# Shaping a nanobody against a glutamate-tRNA ligase family protein

The target is a glutamate-tRNA ligase family protein from Bacilli, and the sequence here may be just one domain of it. The binder is a nanobody of 126 residues.

Target sequence: GGEPYTIRMRVPENVTYEFEDLVRGPVTFESKDIGDWVLVKANGIPTYNYAVVLDDHFMEISHVFRGEEHLSNTPKQMMIFDAFGWEYPRFGHMTLIIN

Starting nanobody: DVQLVESGGGLVQAGGSLRVSCAASGRPDVIVTTGWFRQAPGKEREFVAAIILLIDKTYYADSVKGRFTISRDSAKNTVYLQMNSLKPEDTAVYYCAAETDLAPRGPEPAEYYEYWGQGTQVTVSS

Here is the predicted structure of the unmutated complex.
């Protein structure tokens, strides 16, 4: 084919992404703080958030529990679910205890 | 860049069938979504159907559900709109449109699409 290319998520302006986290309670992110991001890399490989959403949807995952370092990935994943007309799973983000 | 060419339009009797095609060239590999729109004389352009090529998810306007089917042939870089049970109100110029980014909103708004074909005339006689 031609030159390498990426497939991007076009993030809408002035949208608030909200969800009720199973551990943390209400969480919000503003779309202006996220910006457009890469969905599929130039080598044709899906980026992390796209791969995770595909796996979760097709495995019919209803609940997602993960470390707090993944919290900011949630609005990107919600964008993918929205784009494909898929329901979100319930999310829970846990704090690791470091002594 | 992306170029789109529609074909397959023509005159058909009410109740008949017709298949229109949208052939993509230039960089068809970057297309994420292909949509069909139509515009009748004196009316605004309206959404007909779309397919998100990443997952083969299809969308249809209520007015065409059950009668029209959108499909694709990846080897030919072509998207089809099979139109069955045609009615005189389906008479319009049918436009193919393509978009290279994914967006959280659905594929129904015309402003979502960057690339457009020149259109093919479909006329349904009573």
């Amino acid at each position: 084919g031609g030159e390498p290319y990426t497939i991007r998520m076009r993030v809408p302006e002035n949208v608030t992404y909200e969800f009720e986290d199973l551990v943390r309670g209400p969480v919000t992110f503003e779309s202006k703080d996220i910006g457009d991001w890469v969905l599929v890399k130039a080598n044709g490989i899906p980026t992390y958030n796209y791969a995770v959403v595909l796996d979760d949807h097709f495995m019919e995952i209803s609940h997602v529990f993960r470390g707090e370092e993944h919290l900011s990935n949630t609005p990107k994943q919600m964008m993918i679910f929205d784009a494909f007309g898929w329901e979100y799973p319930r999310f829970g983000h846990m704090t690791l205890i470091i002594n | 860049d992306v170029q789109l060419v529609e074909s397959g339009g023509g005159l058909v009797q009410a109740g008949g069938s017709l298949r229109v095609s949208c052939a993509a060239s230039g960089r068809p590999d970057v297309i994420v979504t292909t949509g069909w729109f139509r515009q009748a004389p004196g009316k605004e352009r309206e959404f007909v159907a779309a397919i998100i090529l990443l997952i083969d998810k299809t969308y249809y306007a209520d007015s065409v559900k059950g009668r029209f089917t959108i499909s694709r042939d990846s080897a030919k870089n072509t998207v089809y709109l099979q139109m069955n049970s045609l009615k005189p109100e389906d008479t319009a110029v049918y436009y193919c449109a393509a978009e290279t980014d994914l967006a959280p909103r659905g594929p129904e708004p015309a402003e979502y699409y960057e690339y457009w074909g020149q259109g093919t005339q479909v006329t349904v006689s009573s």

The target site includes strand residues Ile7, Arg8, Met9 and Leu39, helix residues Met79, Ala83 and Phe84, and loop residues Tyr5, Arg10, Pro12 and Trp86. Numbering runs sequentially along each chain and follows no antibody scheme. All structures and outcomes below are computed predictions, plausible but untested by experiment.

Each mutant is made from, and compared with, the parent sequence, meaning the best design so far. All substitutions lie in the nanobody's binding loops: CDR1, CDR2 and CDR3.

## The loops across the site

What happens with D29V in CDR1 together with E99Q, R105S and Y112D in CDR3?

Prediction: The mutant ranks far lower, and the starting design remains the parent sequence. In that design, binder Asp29 makes a backbone hydrogen bond to target Tyr5, and Arg105 grazes target Pro12. Binder Glu99 forms a salt bridge with target Arg10, which Tyr112 also meets through packing and a backbone hydrogen bond. The mutant cannot be placed reliably on the target, and no single substitution can be blamed.

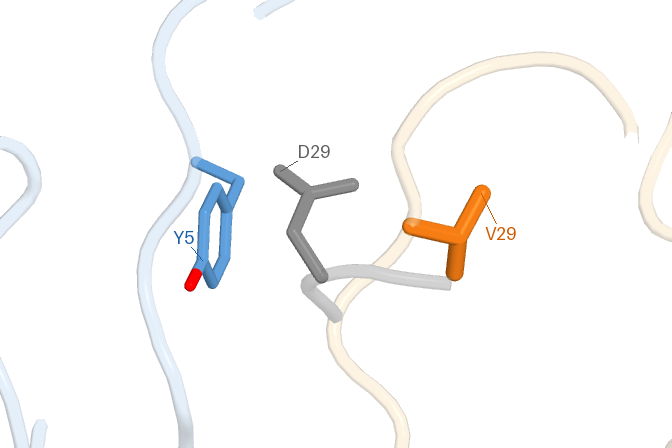
D29V near target Tyr5, with the mutant overlaid on the parent's pose, the old side chain in gray, the new one in orange and the target in blue. Here and below, any dashes link polar atoms that lie close in one sampled model; only those that persist from model to model count as bonds in the text.

What does D29V do on its own?

Prediction: It ranks higher, and Val29 enters the parent sequence. The backbone hydrogen bond to target Tyr5 disappears, and the valine finds no lasting contact here. Binder Val30 gains packing against target Ile7, while binder Tyr59 loses its hydrogen bond to the backbone of target Ala83. The benefit may be indirect, with CDR1 settling differently against a hydrophobic surface.

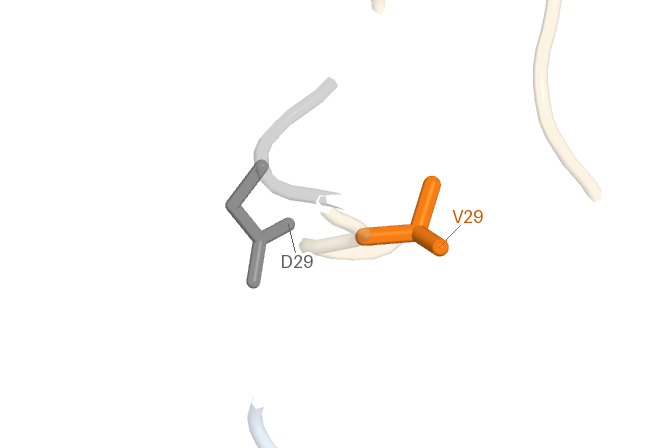
D29V, with the old binder overlaid on the new pose and no target residue close enough to draw.

How does the nanobody respond to I55M in CDR2 and L102F in CDR3?

Prediction: The pair is predicted to impair binding severely and is dropped. Binder Ile55 normally rests against target Phe84 and Trp86. Binder Leu102 hydrogen-bonds, backbone to backbone, with target Arg8 and Arg10, and its side chain nestles among Met9, Leu39, Ala83 and Phe84. A phenyl ring may fit that space poorly, but the mutant has no dependable pose and Met55 could share the blame.

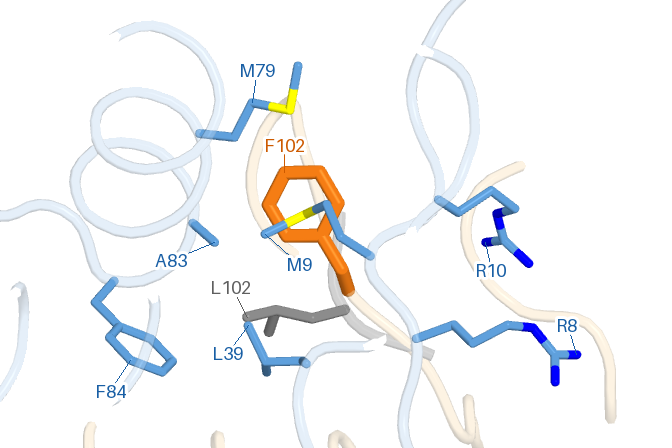
L102F overlaid on the parent's pose, among target Arg8, Met9, Arg10, Leu39, Met79, Ala83 and Phe84.

What about R27L in CDR1 with P104F in CDR3?

Prediction: This mutant ranks far lower, so neither is kept. Binder Arg27 only brushes target Gly1 and Gly2, and Leu27 has no stable partner. Binder Pro104 sits against target Met9, Pro12 and Met79, whereas Phe104 reaches Pro12, Val15 and Tyr17 and forms a backbone hydrogen bond with Ala83. Giving up the methionine contacts and proline's rigidity may cost more than the new contacts repay, although P104F is not tested alone.

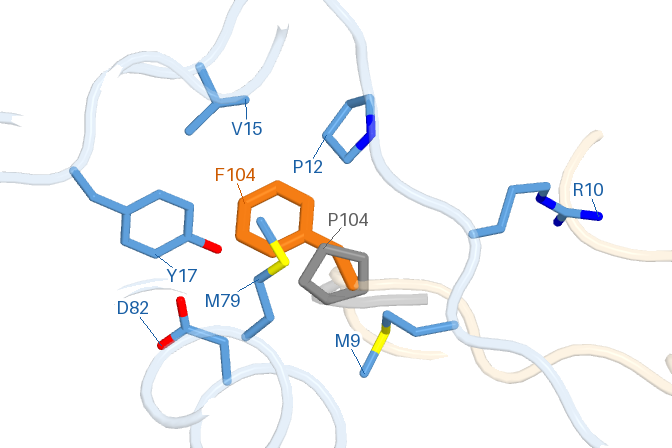
P104F with target Met9, Arg10, Pro12, Val15, Tyr17, Met79 and Asp82.

## Around target Phe84

What follows from V30L in CDR1, L54Y and Y59F in CDR2, and T100N in CDR3?

Prediction: A much lower rank, leaving the parent sequence unchanged. Before substitution, binder Val30 lies against target Tyr5 and Ile7, and Leu54 against target Phe84. Binder Tyr59 skims target Ala83 through Gly85, and Thr100 skims target Ile7. Larger side chains at 30 and 54 might crowd the interface, but the mutant's placement is too uncertain to tell.

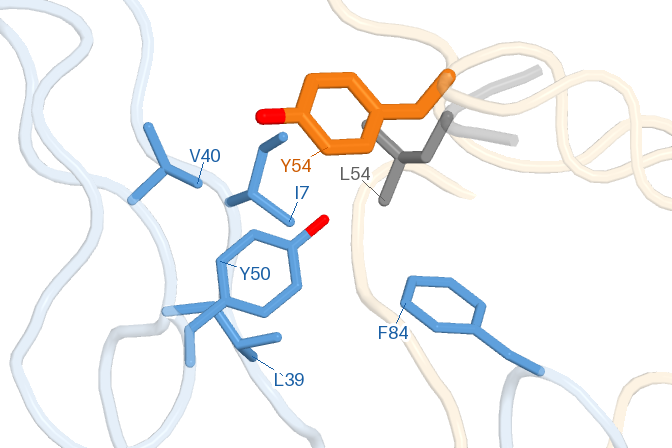
L54Y with target Ile7, Leu39, Val40, Tyr50 and Phe84.

How does the single CDR2 substitution Y59N fare?

Prediction: It is predicted to impair binding greatly, and Tyr59 stays. The tyrosine has only glancing contact with target Ala83, Phe84 and Gly85, and asparagine keeps none steadily. The whole pose shifts, with binder Asp101 losing its packing against target Arg8 and binder Pro104 losing target Met9. The large ring may help orient the nanobody despite its light contact.

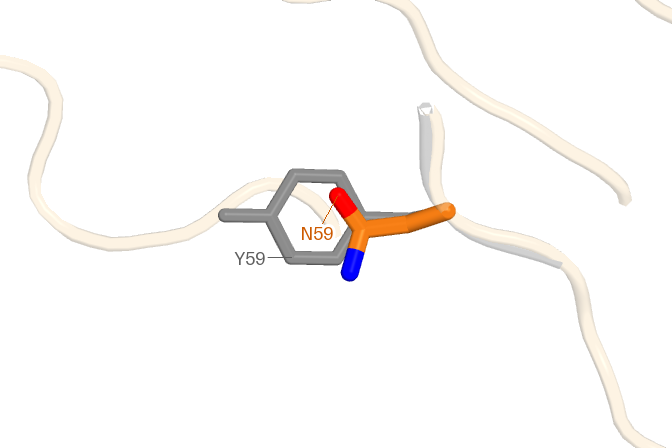
Y59N, with the old binder overlaid on the new pose and no target residue near enough to show.

What is the effect of R27E in CDR1 plus T100A, D101T and L102M in CDR3?

Prediction: The combination ranks far lower and is discarded. Binder Arg27 and Thr100 are peripheral, but Asp101 leans on target Arg8, and Leu102 lies among target Met9, Leu39, Ala83 and Phe84. No reliable pose emerges. As with L102F, losing leucine's branched shape is a plausible cause, though accompanying substitutions cloud both cases.

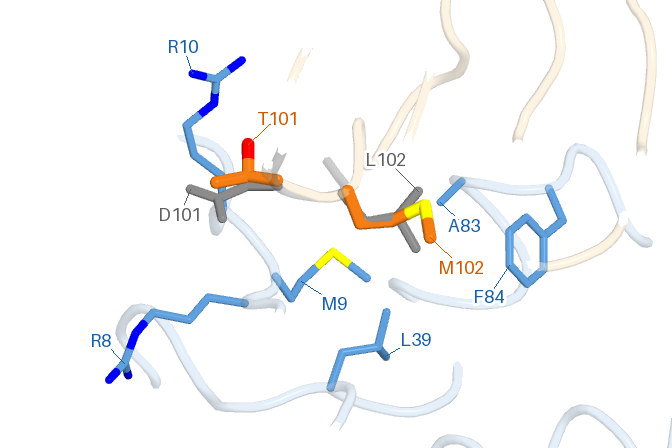
L102M and D101T with target Arg8, Met9, Arg10, Leu39, Ala83 and Phe84.

Where does I55Y in CDR2 rank?

Prediction: Far lower than the parent sequence, which keeps Ile55. The isoleucine fits against the rings of target Phe84 and Trp86, and with tyrosine the nanobody no longer has a well-defined placement. Since this is the only substitution, it suggests that a long aromatic side chain with a polar tip suits this spot poorly.

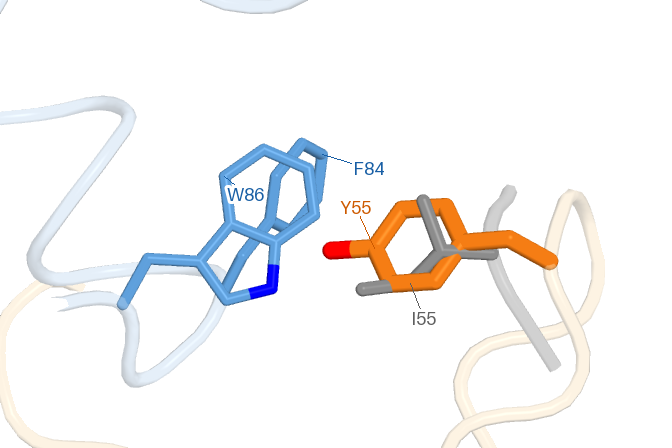
I55Y overlaid on the parent's pose, beside target Phe84 and Trp86.

What happens when L54Y in CDR2 is paired with E99S in CDR3?

Prediction: Binding is predicted to be strongly impaired, and both are left behind. The mutant replaces a leucine that contacts target Phe84 and removes the charge that pairs with target Arg10. Its new contacts cannot be assigned with confidence. Both mutants containing Tyr54 fare badly, which casts suspicion on it without isolating its effect.

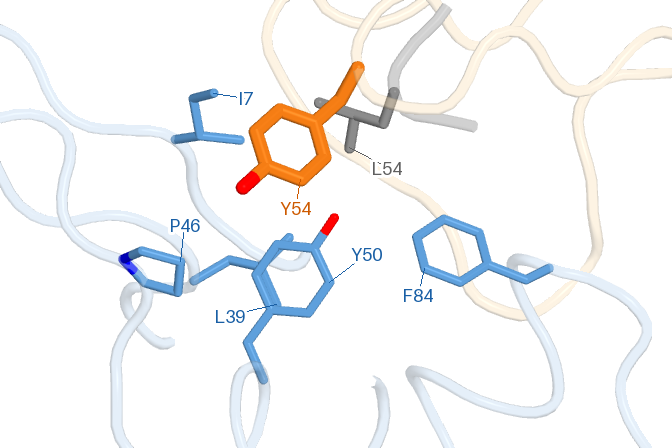
L54Y with target Ile7, Leu39, Pro46, Tyr50 and Phe84.

What does I52N in CDR2 do?

Prediction: The mutant ranks much lower, so Ile52 is retained. Asparagine still touches target Phe84, as isoleucine does, and binder Pro104 even gains a backbone hydrogen bond with target Ala83. The contacts alone do not explain the fall. A polar amide is probably a poorer match for a phenyl ring, because it gives up hydrogen bonds to water when buried.

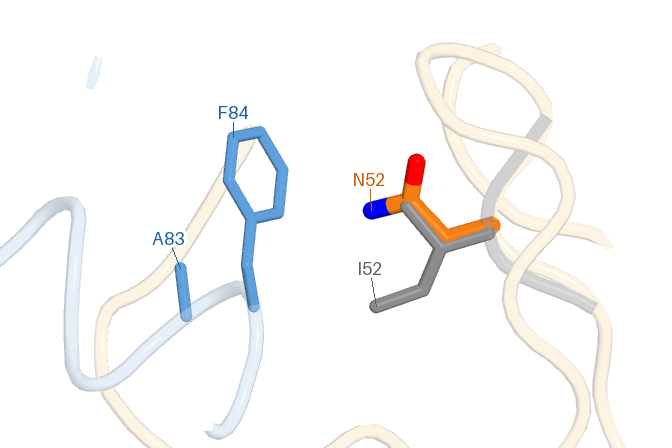
I52N beside target Ala83 and Phe84.

How do I52L, L54F, I55L and Y59H, all in CDR2, fare together?

Prediction: They rank far lower, and none is carried forward. Binder Ile52, Leu54 and Ile55 all press against target Phe84 in the parent sequence, with Ile55 also meeting Trp86 and Tyr59 at the margin. The mutant has no trustworthy pose, although three replacements remain hydrophobic. Shape may matter as well as hydrophobicity, or the loss of Tyr59 may dominate.

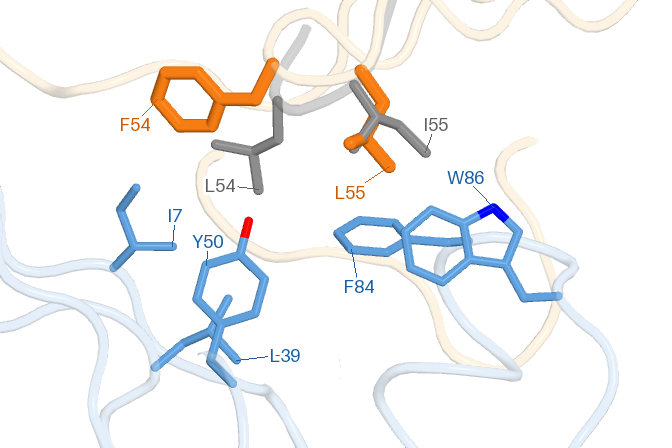
I55L and L54F overlaid on the parent's pose, with target Ile7, Leu39, Tyr50, Phe84 and Trp86.

## CDR1 beside target Tyr5 and Ile7

What is the effect of V30P in CDR1?

Prediction: It is predicted to improve binding, and Pro30 joins Val29 in the parent sequence. Valine at 30 contacts target Tyr5 and Ile7, while proline here keeps only Ile7, so added contact does not explain the gain. Proline restricts the backbone and may hold the loop in a shape that suits the target.

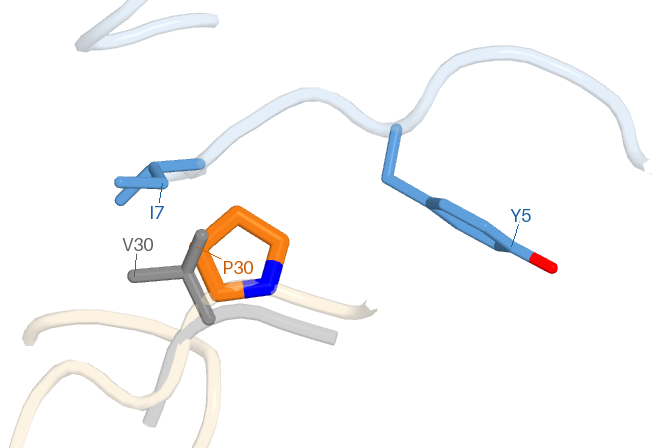
V30P beside target Tyr5 and Ile7.

## CDR3 beside target Arg8 and Arg10

What comes of D101E and R105S in CDR3?

Prediction: The mutant ranks higher and becomes the parent sequence. Binder Asp101 rests against target Arg8, whereas the longer Glu101 also reaches Arg10 and forms a salt bridge with it, despite approaching the like charge of target Asp36. Binder Arg105 grazes target Asp82 and Ala83, and Ser105 makes no persistent contact.

In CDR2, Tyr59 gains hydrogen bonds to the backbone of target Ala83 and Phe84. Binder Lys57 trades its hydrogen bond to Phe84 for packing, and Leu54 loses contact with that residue. Longer reach and less positive charge plausibly suit the target's arginines, but the two substitutions share the credit.

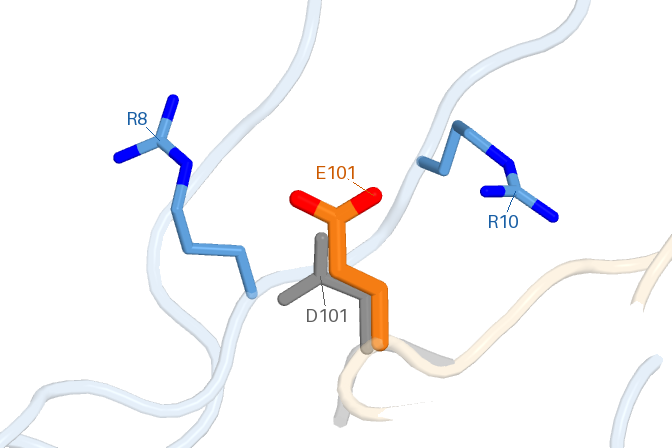
D101E with target Arg8 and Arg10.

How does A103Y in CDR3 compare?

Prediction: It ranks lower, and the parent sequence stands. Binder Ala103 lightly touches target Met9, Arg10 and Ala83, while tyrosine lies against Arg10. Binder Leu54 regains target Phe84, and Glu101 is no longer near target Asp36. However, binder Glu99 loses its salt bridge to Arg10, and Tyr59 loses its hydrogen bond to the Phe84 backbone. These mixed changes point to no single cause.

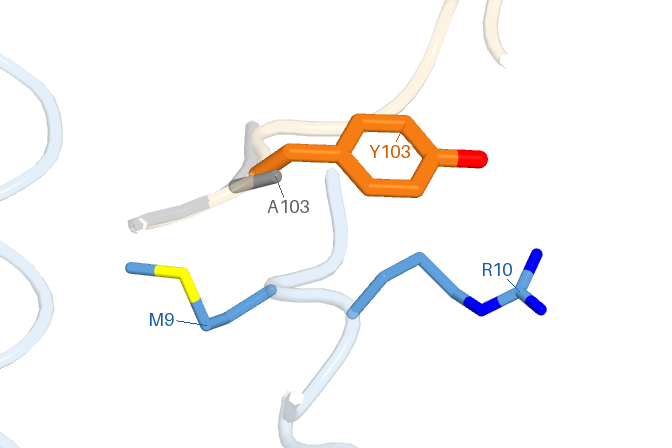
A103Y beside target Met9 and Arg10.

What if A103Y comes with E114D, also in CDR3?

Prediction: This pair is predicted to impair binding and is not adopted. Tyr103 again lies against target Arg10, and neither acid at 114 holds a target contact. Binder Pro104 gains a backbone hydrogen bond with target Ala83. The same Glu99 and Tyr59 interactions disappear, as does the packing of Glu101 against target Arg8. Shortening residue 114 appears to offer no rescue.

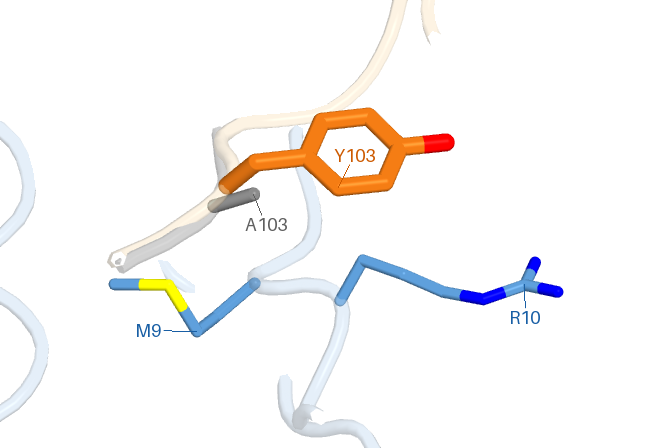
A103Y in the double mutant, with target Met9 and Arg10.

What does the CDR3 charge reversal E111K do?

Prediction: The rank falls steeply, so Glu111 stays. Neither side chain contacts the target consistently, yet the interface rearranges. Target Arg10 exchanges its salt bridge with binder Glu99 for one with Glu114 and gains packing from Pro104 and Tyr112. Binder Pro104 loses target Met79, and Val29 loses a contact it now has with target Tyr5. Added positive charge may disturb the loop or disfavor its approach to the arginines.

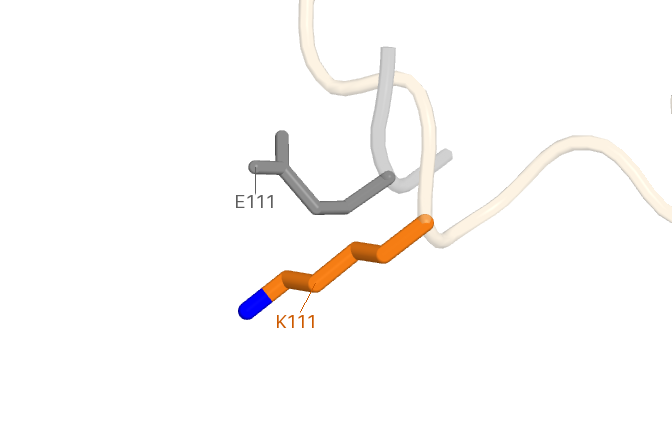
E111K, with no target residue close enough to draw.

What results from L53S in CDR2 with E99Q, A103Y and E108Y in CDR3?

Prediction: Together they are predicted to improve binding, and all four are kept. Binder positions 53 and 108 have no stable target contact before or after. Gln99 gives up the salt bridge to target Arg10, while Tyr103 replaces alanine's light touch with packing against that arginine. Binder Tyr59 takes over from Lys57 against target Phe84 but loses its hydrogen bond to Ala83, and binder Tyr112 loses its backbone hydrogen bond to Arg10.

Since A103Y alone ranks lower, the gain depends on one or more of its companions, and the contacts do not reveal which. The Glu99 salt bridge is evidently dispensable in this setting.

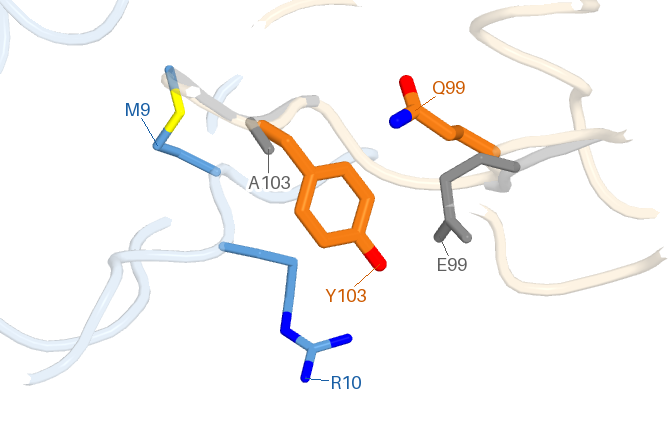
A103Y and E99Q with target Met9 and Arg10.

## The interface as a whole

The best design carries D29V, V30P, L53S, E99Q, D101E, A103Y, R105S and E108Y. It ranks far higher than the starting nanobody, and its interface is predicted with confidence.

Final nanobody: DVQLVESGGGLVQAGGSLRVSCAASGRPVPIVTTGWFRQAPGKEREFVAAIISLIDKTYYADSVKGRFTISRDSAKNTVYLQMNSLKPEDTAVYYCAAQTELYPSGPYPAEYYEYWGQGTQVTVSS

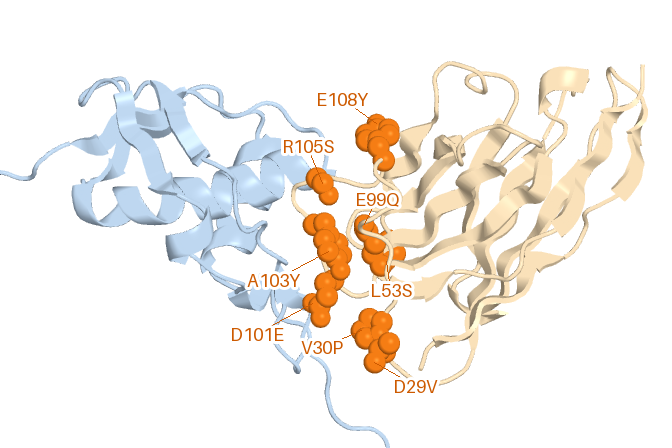
The whole final complex, with the target in pale blue, the binder in pale orange and side chains that differ from the start as orange spheres.

The predictions favor a CDR3 that pairs with the target backbone and covers the hydrophobic surface beside it. Binder Leu102 does both, bonding to target Arg8 and Arg10 while sitting among Met9, Leu39, Ala83 and Phe84. Binder Pro104 fits against target Met9, Pro12 and Met79. Glu101 lies along both target arginines and, in the final design, hydrogen-bonds to the Arg8 backbone. Tyr103 meets Arg10 but is favored only alongside other substitutions.

Around target Phe84, the predictions favor branched hydrophobic side chains at binder Ile52, Leu54 and Ile55, with Tyr59 supplying a ring and a hydrogen bond to the target backbone. In CDR1, compact nonpolar Val29, Pro30 and Val32 cover target Tyr5 and Ile7.

The clearest things to avoid are asparagine at binder position 52 or 59, tyrosine at 55 and lysine at 111, each predicted to impair binding greatly by itself. Replacing Leu54, Leu102 or Pro104 also looks unfavorable, though that evidence comes only from mutants with several substitutions.